Interviewer: The target is a DUF4279 domain-containing protein from Mucilaginibacter.

Target sequence: MSCILRLNGKIFDVDAFVENSGLLPYSIFYKGEDVYKSKPDGRKFESSGCMLQVSKADFDAFNQQVTDAIEYLNTNKEALRHIQTDNGPDYVYLDFGVTFNPTNGLEQNQHIPMELIKAAAERGISINLCMYTPGSDED

Starting minibinder: MDKNKRYTLRELQERFPGAAFITINVMGRPPLVMVFEFKPGDKYMVRIFEADEDGFYLVSEALYDRR

Predicted complex (target, then binder):
């Protein structure tokens, strides 16, 4: 499931962002909470943030992820203006999950169109390509 | 741009306001950051930065008319 818009910040008021933007994150986390609820002695979140599902495409469908991201940025332009407010996030990025499996040991090309690049930049959103190899499947 | 200087990501963002930032992450490798600075006339400057222990440093830059 990719693409995901991720927001986090050490002073990020995530509840205010959700309320003001009207966006519906599928996940919200708060600084100081347990990273794993089953492990109260474990790591704590060092920032607050949220995750928004931008595309339901698979890691093999990068072009569909891009199409969905462009539509998302355009549709939610006004809601996303709330990123650049006091107590806003430190980091905001579109996270594209991509299967990296270059056939015959040759290159694998991923095209990021200028339309996406400009739309993200206008909103203070960066772009991340997270590349996964199939041989590291955990199950 | 000084090829020996190291930058934090925040310093790059301040130096290139309004630029597009693209980060590429492959497991087991340091991140690579591409900075797209938009220029008049449908041109853009693409800079590629790699990371070491001291921060991001410039490894490539080129001016493009379109992609």
């Amino acid at each position: 499931m990719s693409c995901i818009l991720r927001l986090n910040g050490k002073i990020f008021d995530v509840d205010a962002f959700v309320e003001n933007s009207g966006l519906l994150p599928y996940s919200i986390f708060y600084k100081g909470e347990d990273v794993y609820k089953s492990k109260p002695d474990g790591r704590k979140f060092e920032s607050s943030g949220c995750m928004l599902q931008v595309s339901k495409a698979d890691f093999d469908a990068f072009n569909q992820q891009v199409t969905d991201a462009i539509e998302y940025l355009n549709t939610n332009k006004e809601a996303l203006r709330h990123i650049q407010t006091d107590n806003g996030p430190d980091y905001v990025y579109l996270d594209f999950g991509v299967t990296f499996n270059p056939t015959n040991g040759l290159e694998q090309n991923q095209h990021i169109p200028m339309e996406l690049i400009k739309a993200a930049a206008e909103r203070g959103i960066s772009i991340n390509l997270c590349m996964y190899t199939p041989g590291s499947d955990e199950d | 741009m000084d090829k020996n200087k190291r930058y934090t990501l925040r310093e790059l963002q301040e130096r290139f306001p309004g630029a597009a930032f693209i980060t590429i992450n492959v497991m087991g490798r340091p991140p690579l950051v591409m900075v797209f600075e938009f220029k008049p006339g449908d041109k853009y400057m693409v800079r590629i930065f790699e990371a070491d222990e001291d921060g991001f440093y410039l490894v490539s830059e080129a001016l493009y008319d379109r992609r």

Designer: All the structures and effects on binding here are computed predictions, not measurements.

Interviewer: What do N25H and F36Y do in the binder?

Designer: They are predicted to improve binding, and this becomes the template. His25 keeps asparagine's hydrogen bonds to target Asn128 and the backbone of Leu129 and Met131, while its ring adds contact with Cys130. Tyr36, on the second strand, reaches target Met114 as well as Ile117. Either could be responsible.

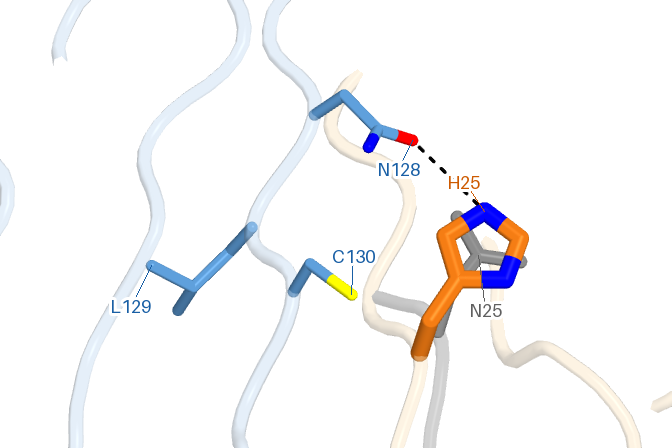
N25H beside target Asn128, Leu129 and Cys130, with the old side chain gray, the new one orange and the target blue. Here and below, any dashes link polar atoms that lie close in one sampled model; the text counts only contacts that most of the models share.

Interviewer: And I24A with M27F?

Designer: Predicted binding is reduced, so both are dropped. Ala24, on the first strand, still meets target Leu129 but offers less hydrophobic surface. Loop residue 27 only grazes the target either way, and binder His25 loses its bond to Asn128.

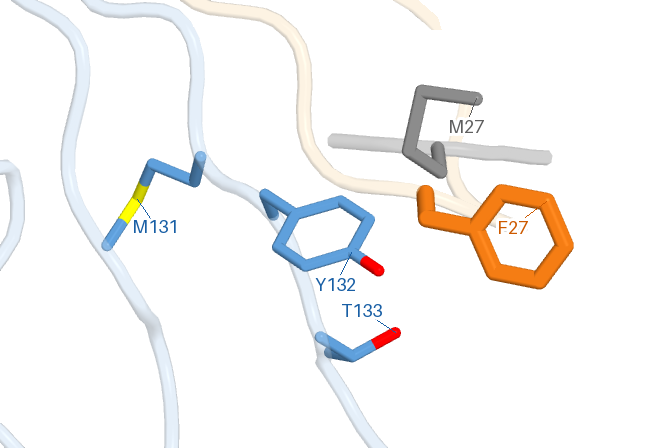
M27F near target Met131, Tyr132 and Thr133.

Interviewer: How about Y44F and R67L?

Designer: They are predicted to be tolerated, without displacing the template. On the third strand, Phe44 rests against target Met114 as tyrosine does, suggesting the hydroxyl is dispensable. Leu67 gives up arginine's contact with Met114 at no apparent cost.

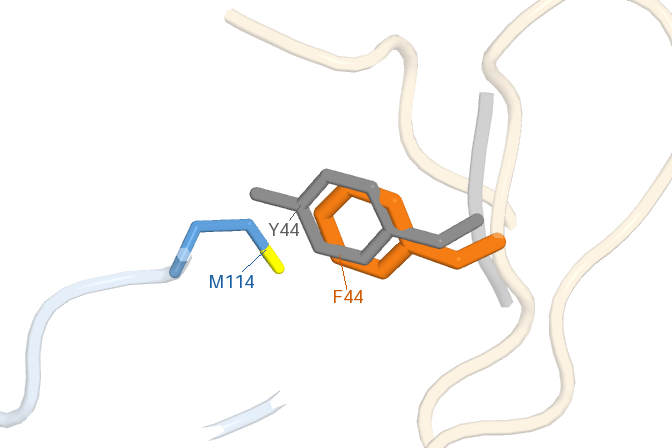
Y44F beside target Met114.

Interviewer: What happens with F21L and I24E?

Designer: This is a far poorer predicted binder, with no reliable placement on the target. In the template, Phe21 pairs with the backbone of target Ile127, and Ile24 lies against Leu129. A charge beside that leucine is probably costly.

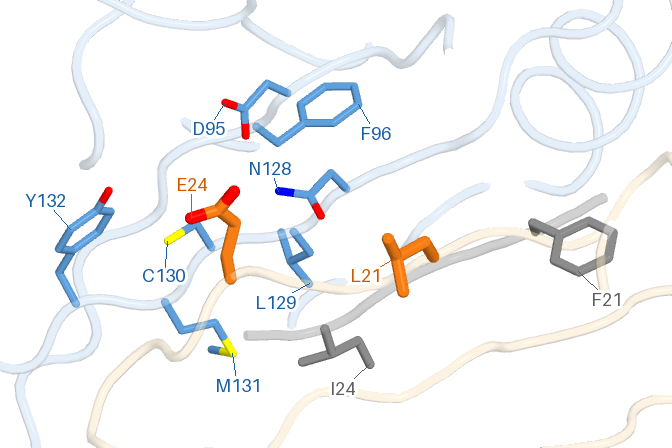
F21L and I24E overlaid on the template's pose, near target Asn128 to Tyr132.

Interviewer: And F38I with Y44L?

Designer: Predicted binding drops sharply, and the pose is uncertain. The mutations remove the rings that cover the target's helix, Phe38 at Lys118 and Ala121, and Tyr44 at Met114. Smaller, branched side chains may not fill that space.

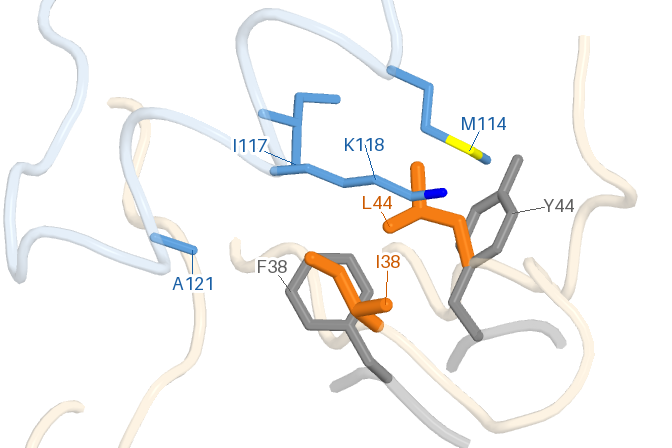
F38I and Y44L beside target Met114, Ile117, Lys118 and Ala121.

Interviewer: What about H25E and F38N?

Designer: They are predicted to be very damaging, leaving no dependable pose. The ring against target Cys130 becomes a charge, and the ring against the helix becomes a small amide. Both plausibly sacrifice packing.

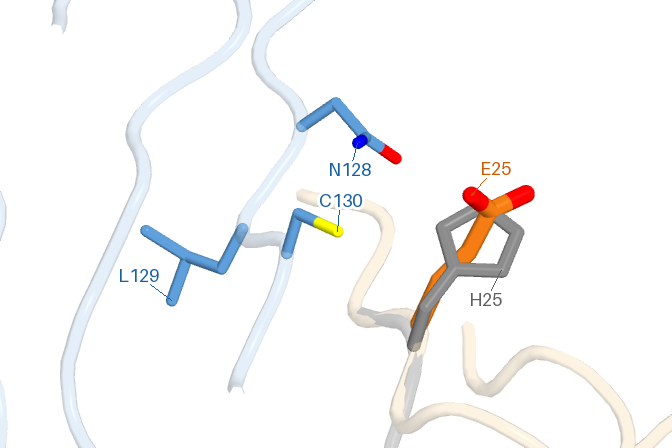
H25E beside target Asn128, Leu129 and Cys130.

Interviewer: What comes of Q13M and A20G?

Designer: Predicted binding is improved, and both join the template. In the binder's helix, Gln13 has no lasting contact, whereas Met13 settles against target Tyr91, a good match for a flexible hydrophobic chain. Gly20, like alanine, only skims target Ile117 and Ala121, while binder Phe21 gains contact with Ser126. The credit can't be divided.

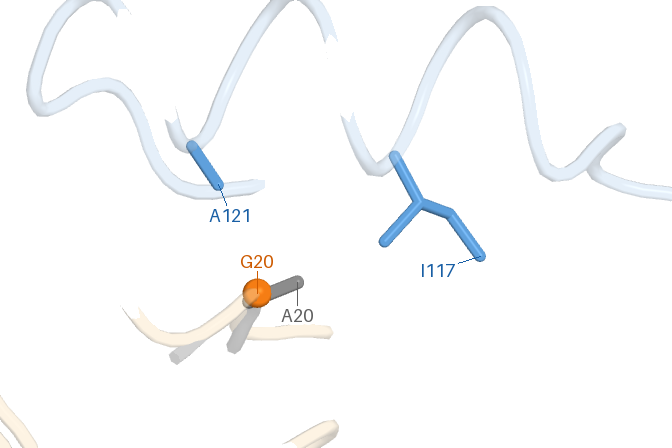
A20G near target Ile117 and Ala121.

Interviewer: And F21E with H25E?

Designer: The pair is predicted to impair binding severely. Backbone pairing survives, but Glu21 loses contact with target Ser126, and Glu25 loses Asn128 and Cys130. Strand pairing alone seems insufficient.

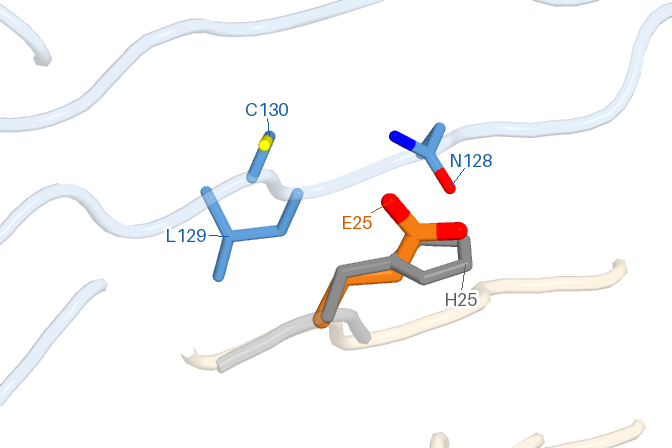
H25E alongside target Asn128, Leu129 and Cys130.

Interviewer: How do H25S and V26L fare?

Designer: Predicted binding is essentially unchanged, so the template stays. Ser25 keeps the hydrogen bond to target Asn128, which binder Thr23 now also engages, but loses Cys130. The longer Leu26 reaches target Phe100 as well as Met131. Gains and losses may cancel.

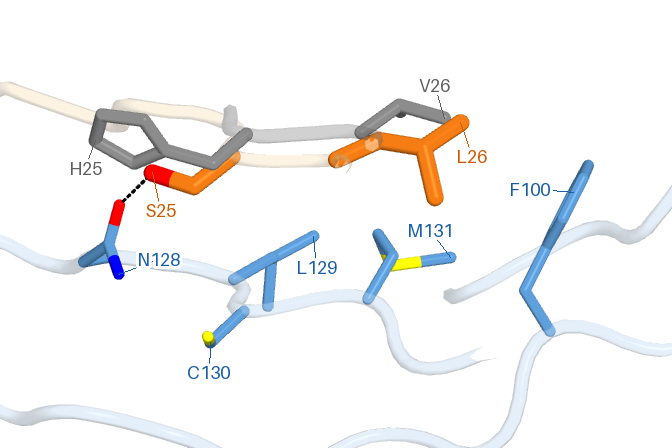
H25S and V26L with target Phe100 and Asn128 to Met131.

Interviewer: What about H25M and Y36W?

Designer: They make a poorer predicted binder. Met25 still touches target Cys130 but forms no hydrogen bond to Asn128. Trp36 meets target Met114 and Ile117 as tyrosine does, so the lost bond is the more visible suspect.

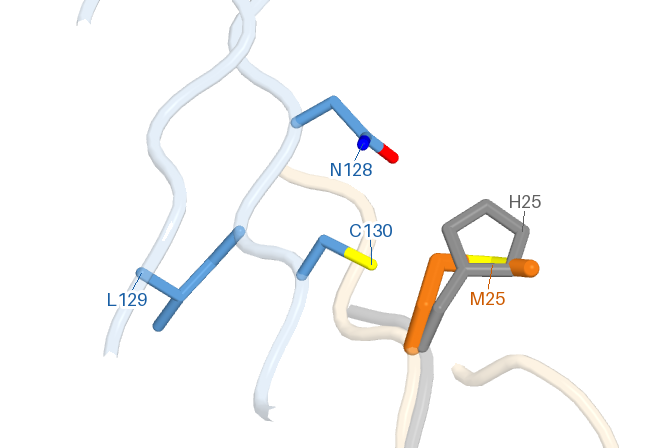
H25M beside target Asn128, Leu129 and Cys130.

Interviewer: And R10K with F21I?

Designer: Both together are predicted to be tolerated, though neither is kept. Lys10, in the helix, forms a salt bridge with target Asp90, replacing arginine's packing and bond to that residue's backbone. Ile21 preserves the contacts with target Ser126 and Ile127, so a ring seems optional there. Binder Thr23 gains hydrogen bonds without a net benefit.

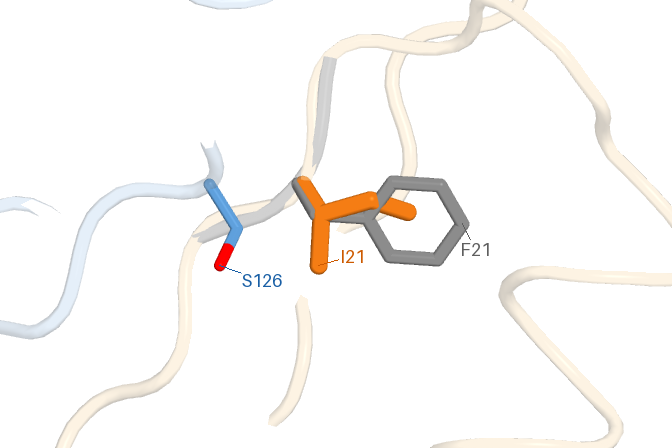
F21I beside target Ser126.

Interviewer: What do L9E and F38L do?

Designer: Predicted binding is greatly reduced. Leu38 fails to hold target Lys118 and Ala121, and Glu9 loses leucine's faint touch on Tyr91. Hydrophobicity alone may not suffice at 38, although the new charge could also disturb the binder's helix.

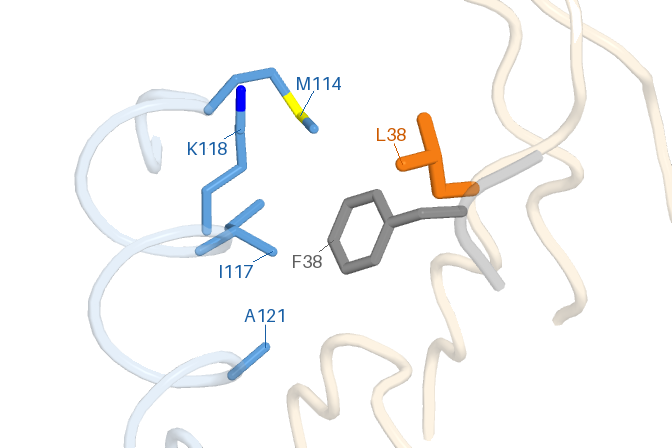
F38L near target Met114, Ile117, Lys118 and Ala121.

Interviewer: How about G20E and Y36F?

Designer: They are predicted to impair binding. Glu20 adds contacts with target Ile117, Ala120 and Ala121, and hydrogen bonds to the backbone of Ala121 and Ile127. But Phe36 loses target Met114, and binder Arg10, Phe21 and Phe38 lose packing on Asp90, Ser126 and Lys118 respectively. The larger residue at 20 may shift the fit.

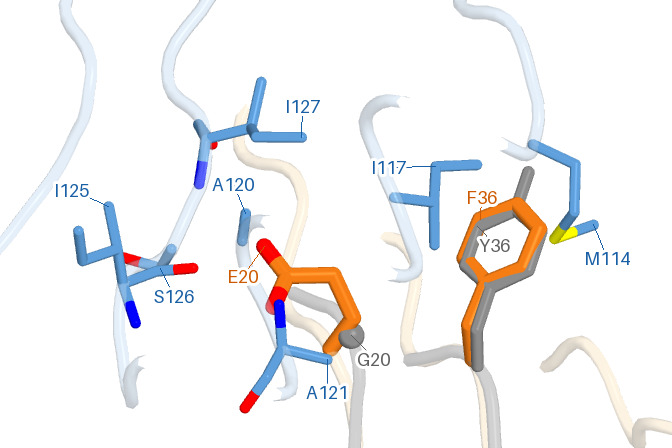
G20E and Y36F with target Met114, Ile117, Ala120, Ala121 and Ile125 to Ile127.

Interviewer: And I22Y with F38Y?

Designer: That is a much poorer predicted binder, with no trustworthy pose. The template's Ile22 nestles among target Ile112, Ile117 and Ile127, where tyrosine may be too bulky. The added hydroxyl at 38, by the target's helix, could also contribute.

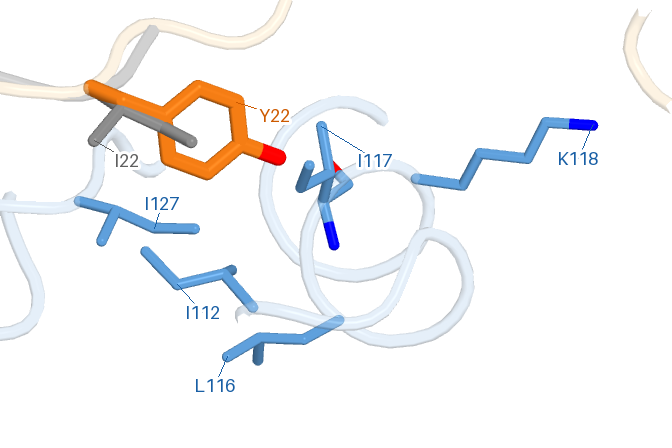
I22Y overlaid on the template's pose, near target Ile112, Ile117 and Ile127.

Interviewer: What happens with I24Q and V26S?

Designer: Predicted binding falls steeply. Firm contacts with target Leu129 and Met131 dwindle to glancing ones, and binder His25 loses Cys130. Polar side chains appear ill suited to this hydrophobic stretch.

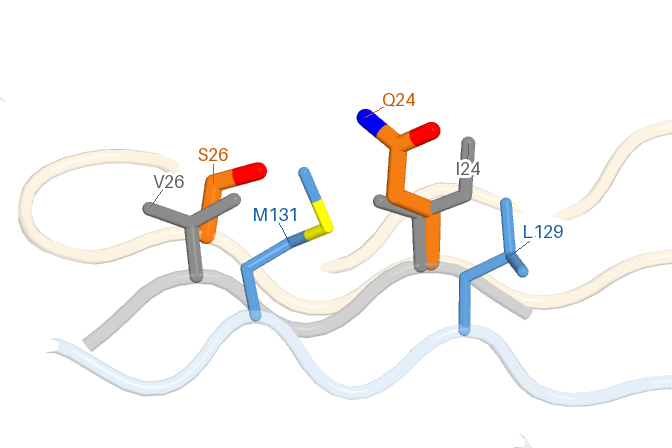
I24Q and V26S beside target Leu129 and Met131.

Interviewer: And R10E with H25F?

Designer: They are predicted to be damaging. Glu10 loses target Asp90, perhaps through repulsion, and only brushes Tyr91. Phe25 lies against target Asn128 and Cys130, but its ring cannot make histidine's hydrogen bond.

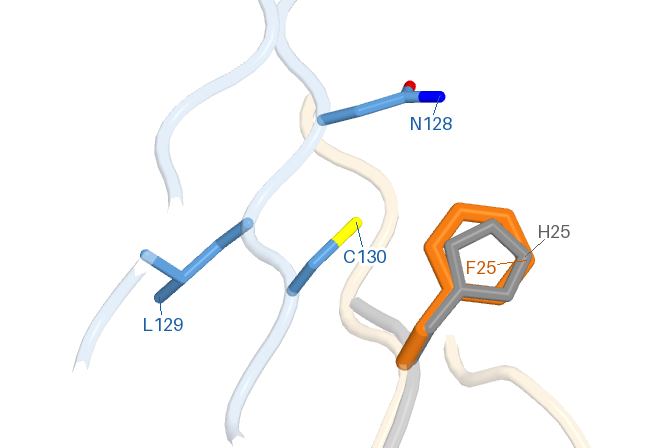
H25F beside target Asn128, Leu129 and Cys130.

Interviewer: What about T23I and R66E?

Designer: This step is predicted to be advantageous and gives the new template. In the binder's tail, Arg66 puts a positive charge near target Lys118, whereas Glu66 forms a salt bridge with it. Ile23 keeps the backbone bonds to target Ile127 and Leu129. Turning repulsion into attraction is the likelier explanation, though it isn't isolated.

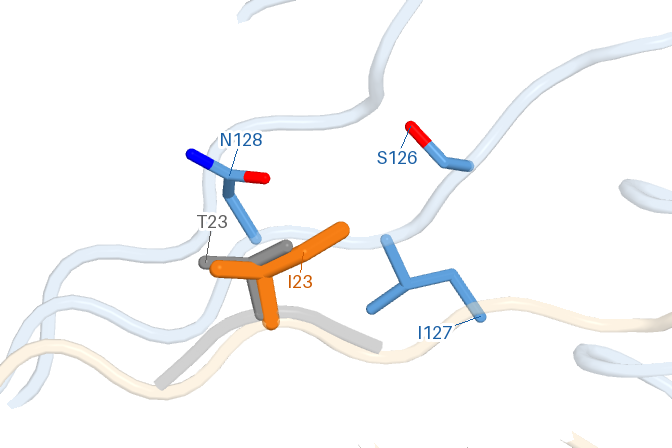
T23I beside target Ser126, Ile127 and Asn128.

Interviewer: How do G20L and I22R fare?

Designer: Predicted binding is drastically reduced, and no convincing pose emerges. Arg22 would put a charge among target Ile112, Ile117 and Ile127, and Leu20 may crowd Ile117 and Ala121.

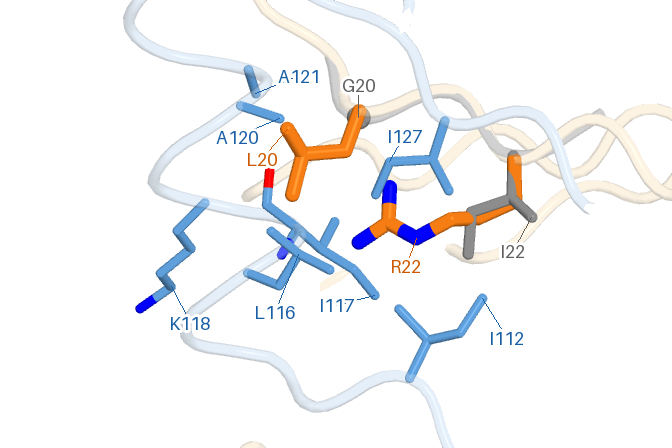
I22R and G20L overlaid on the template's pose, near target Ile112, Ile117, Ala121 and Ile127.

Interviewer: And I23K with F38R?

Designer: They are predicted to impair binding heavily. Lys23 keeps its backbone pairing, but Arg38 trades packing on target Met114 and Lys118 for likely repulsion from that lysine. Binder His25 loses Asn128 and Cys130, and a new backbone bond from binder Met27 to target Met131 doesn't make up the difference.

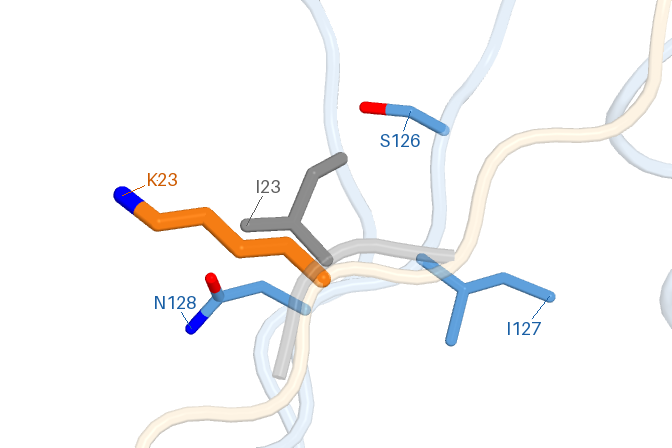
I23K beside target Ser126, Ile127 and Asn128.

Interviewer: Which design comes out best?

Designer: The template carrying Q13M, A20G, T23I, N25H, F36Y and R66E, a far better predicted binder than the start, with a confidently modelled interface.

Final sequence: MDKNKRYTLRELMERFPGAGFIIIHVMGRPPLVMVYEFKPGDKYMVRIFEADEDGFYLVSEALYDER

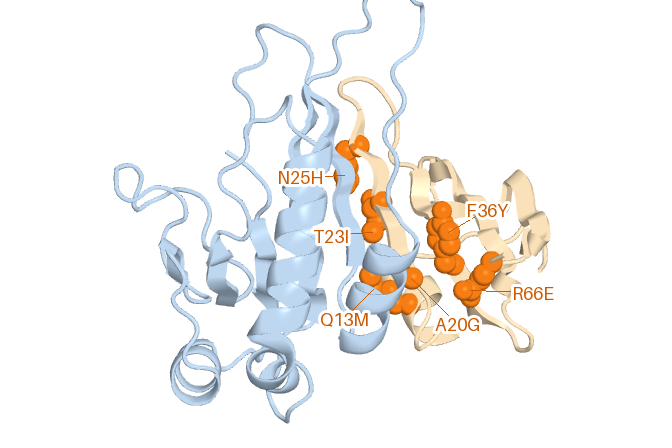
The final complex, with the target pale blue, the binder pale orange and the changed side chains as orange spheres.

Interviewer: So what does this target want from a binder?

Designer: The predictions favor a strand, binder residues 21 to 25, paired with the backbone of target Ile127, Leu129 and Met131. It needs hydrophobic support: phenylalanine or isoleucine at 21, isoleucine at 22 and 24, and valine or leucine at 26. Position 25 does best with a side chain that hydrogen-bonds to target Asn128, such as histidine or serine, and position 20 with a tiny one.

Against the target's helix, they favor aromatic rings at 36, 38 and 44, especially Phe38, with Glu66 facing target Lys118. The binder's helix suits a positive residue at 10 for target Asp90 and methionine at 13 for Tyr91.

They disfavor polar or charged residues at 22 and 24, glutamate at 25, like charges near target Asp90 or Lys118, and every replacement tried for Phe38. Since the mutations come in pairs, each single-position preference remains an inference.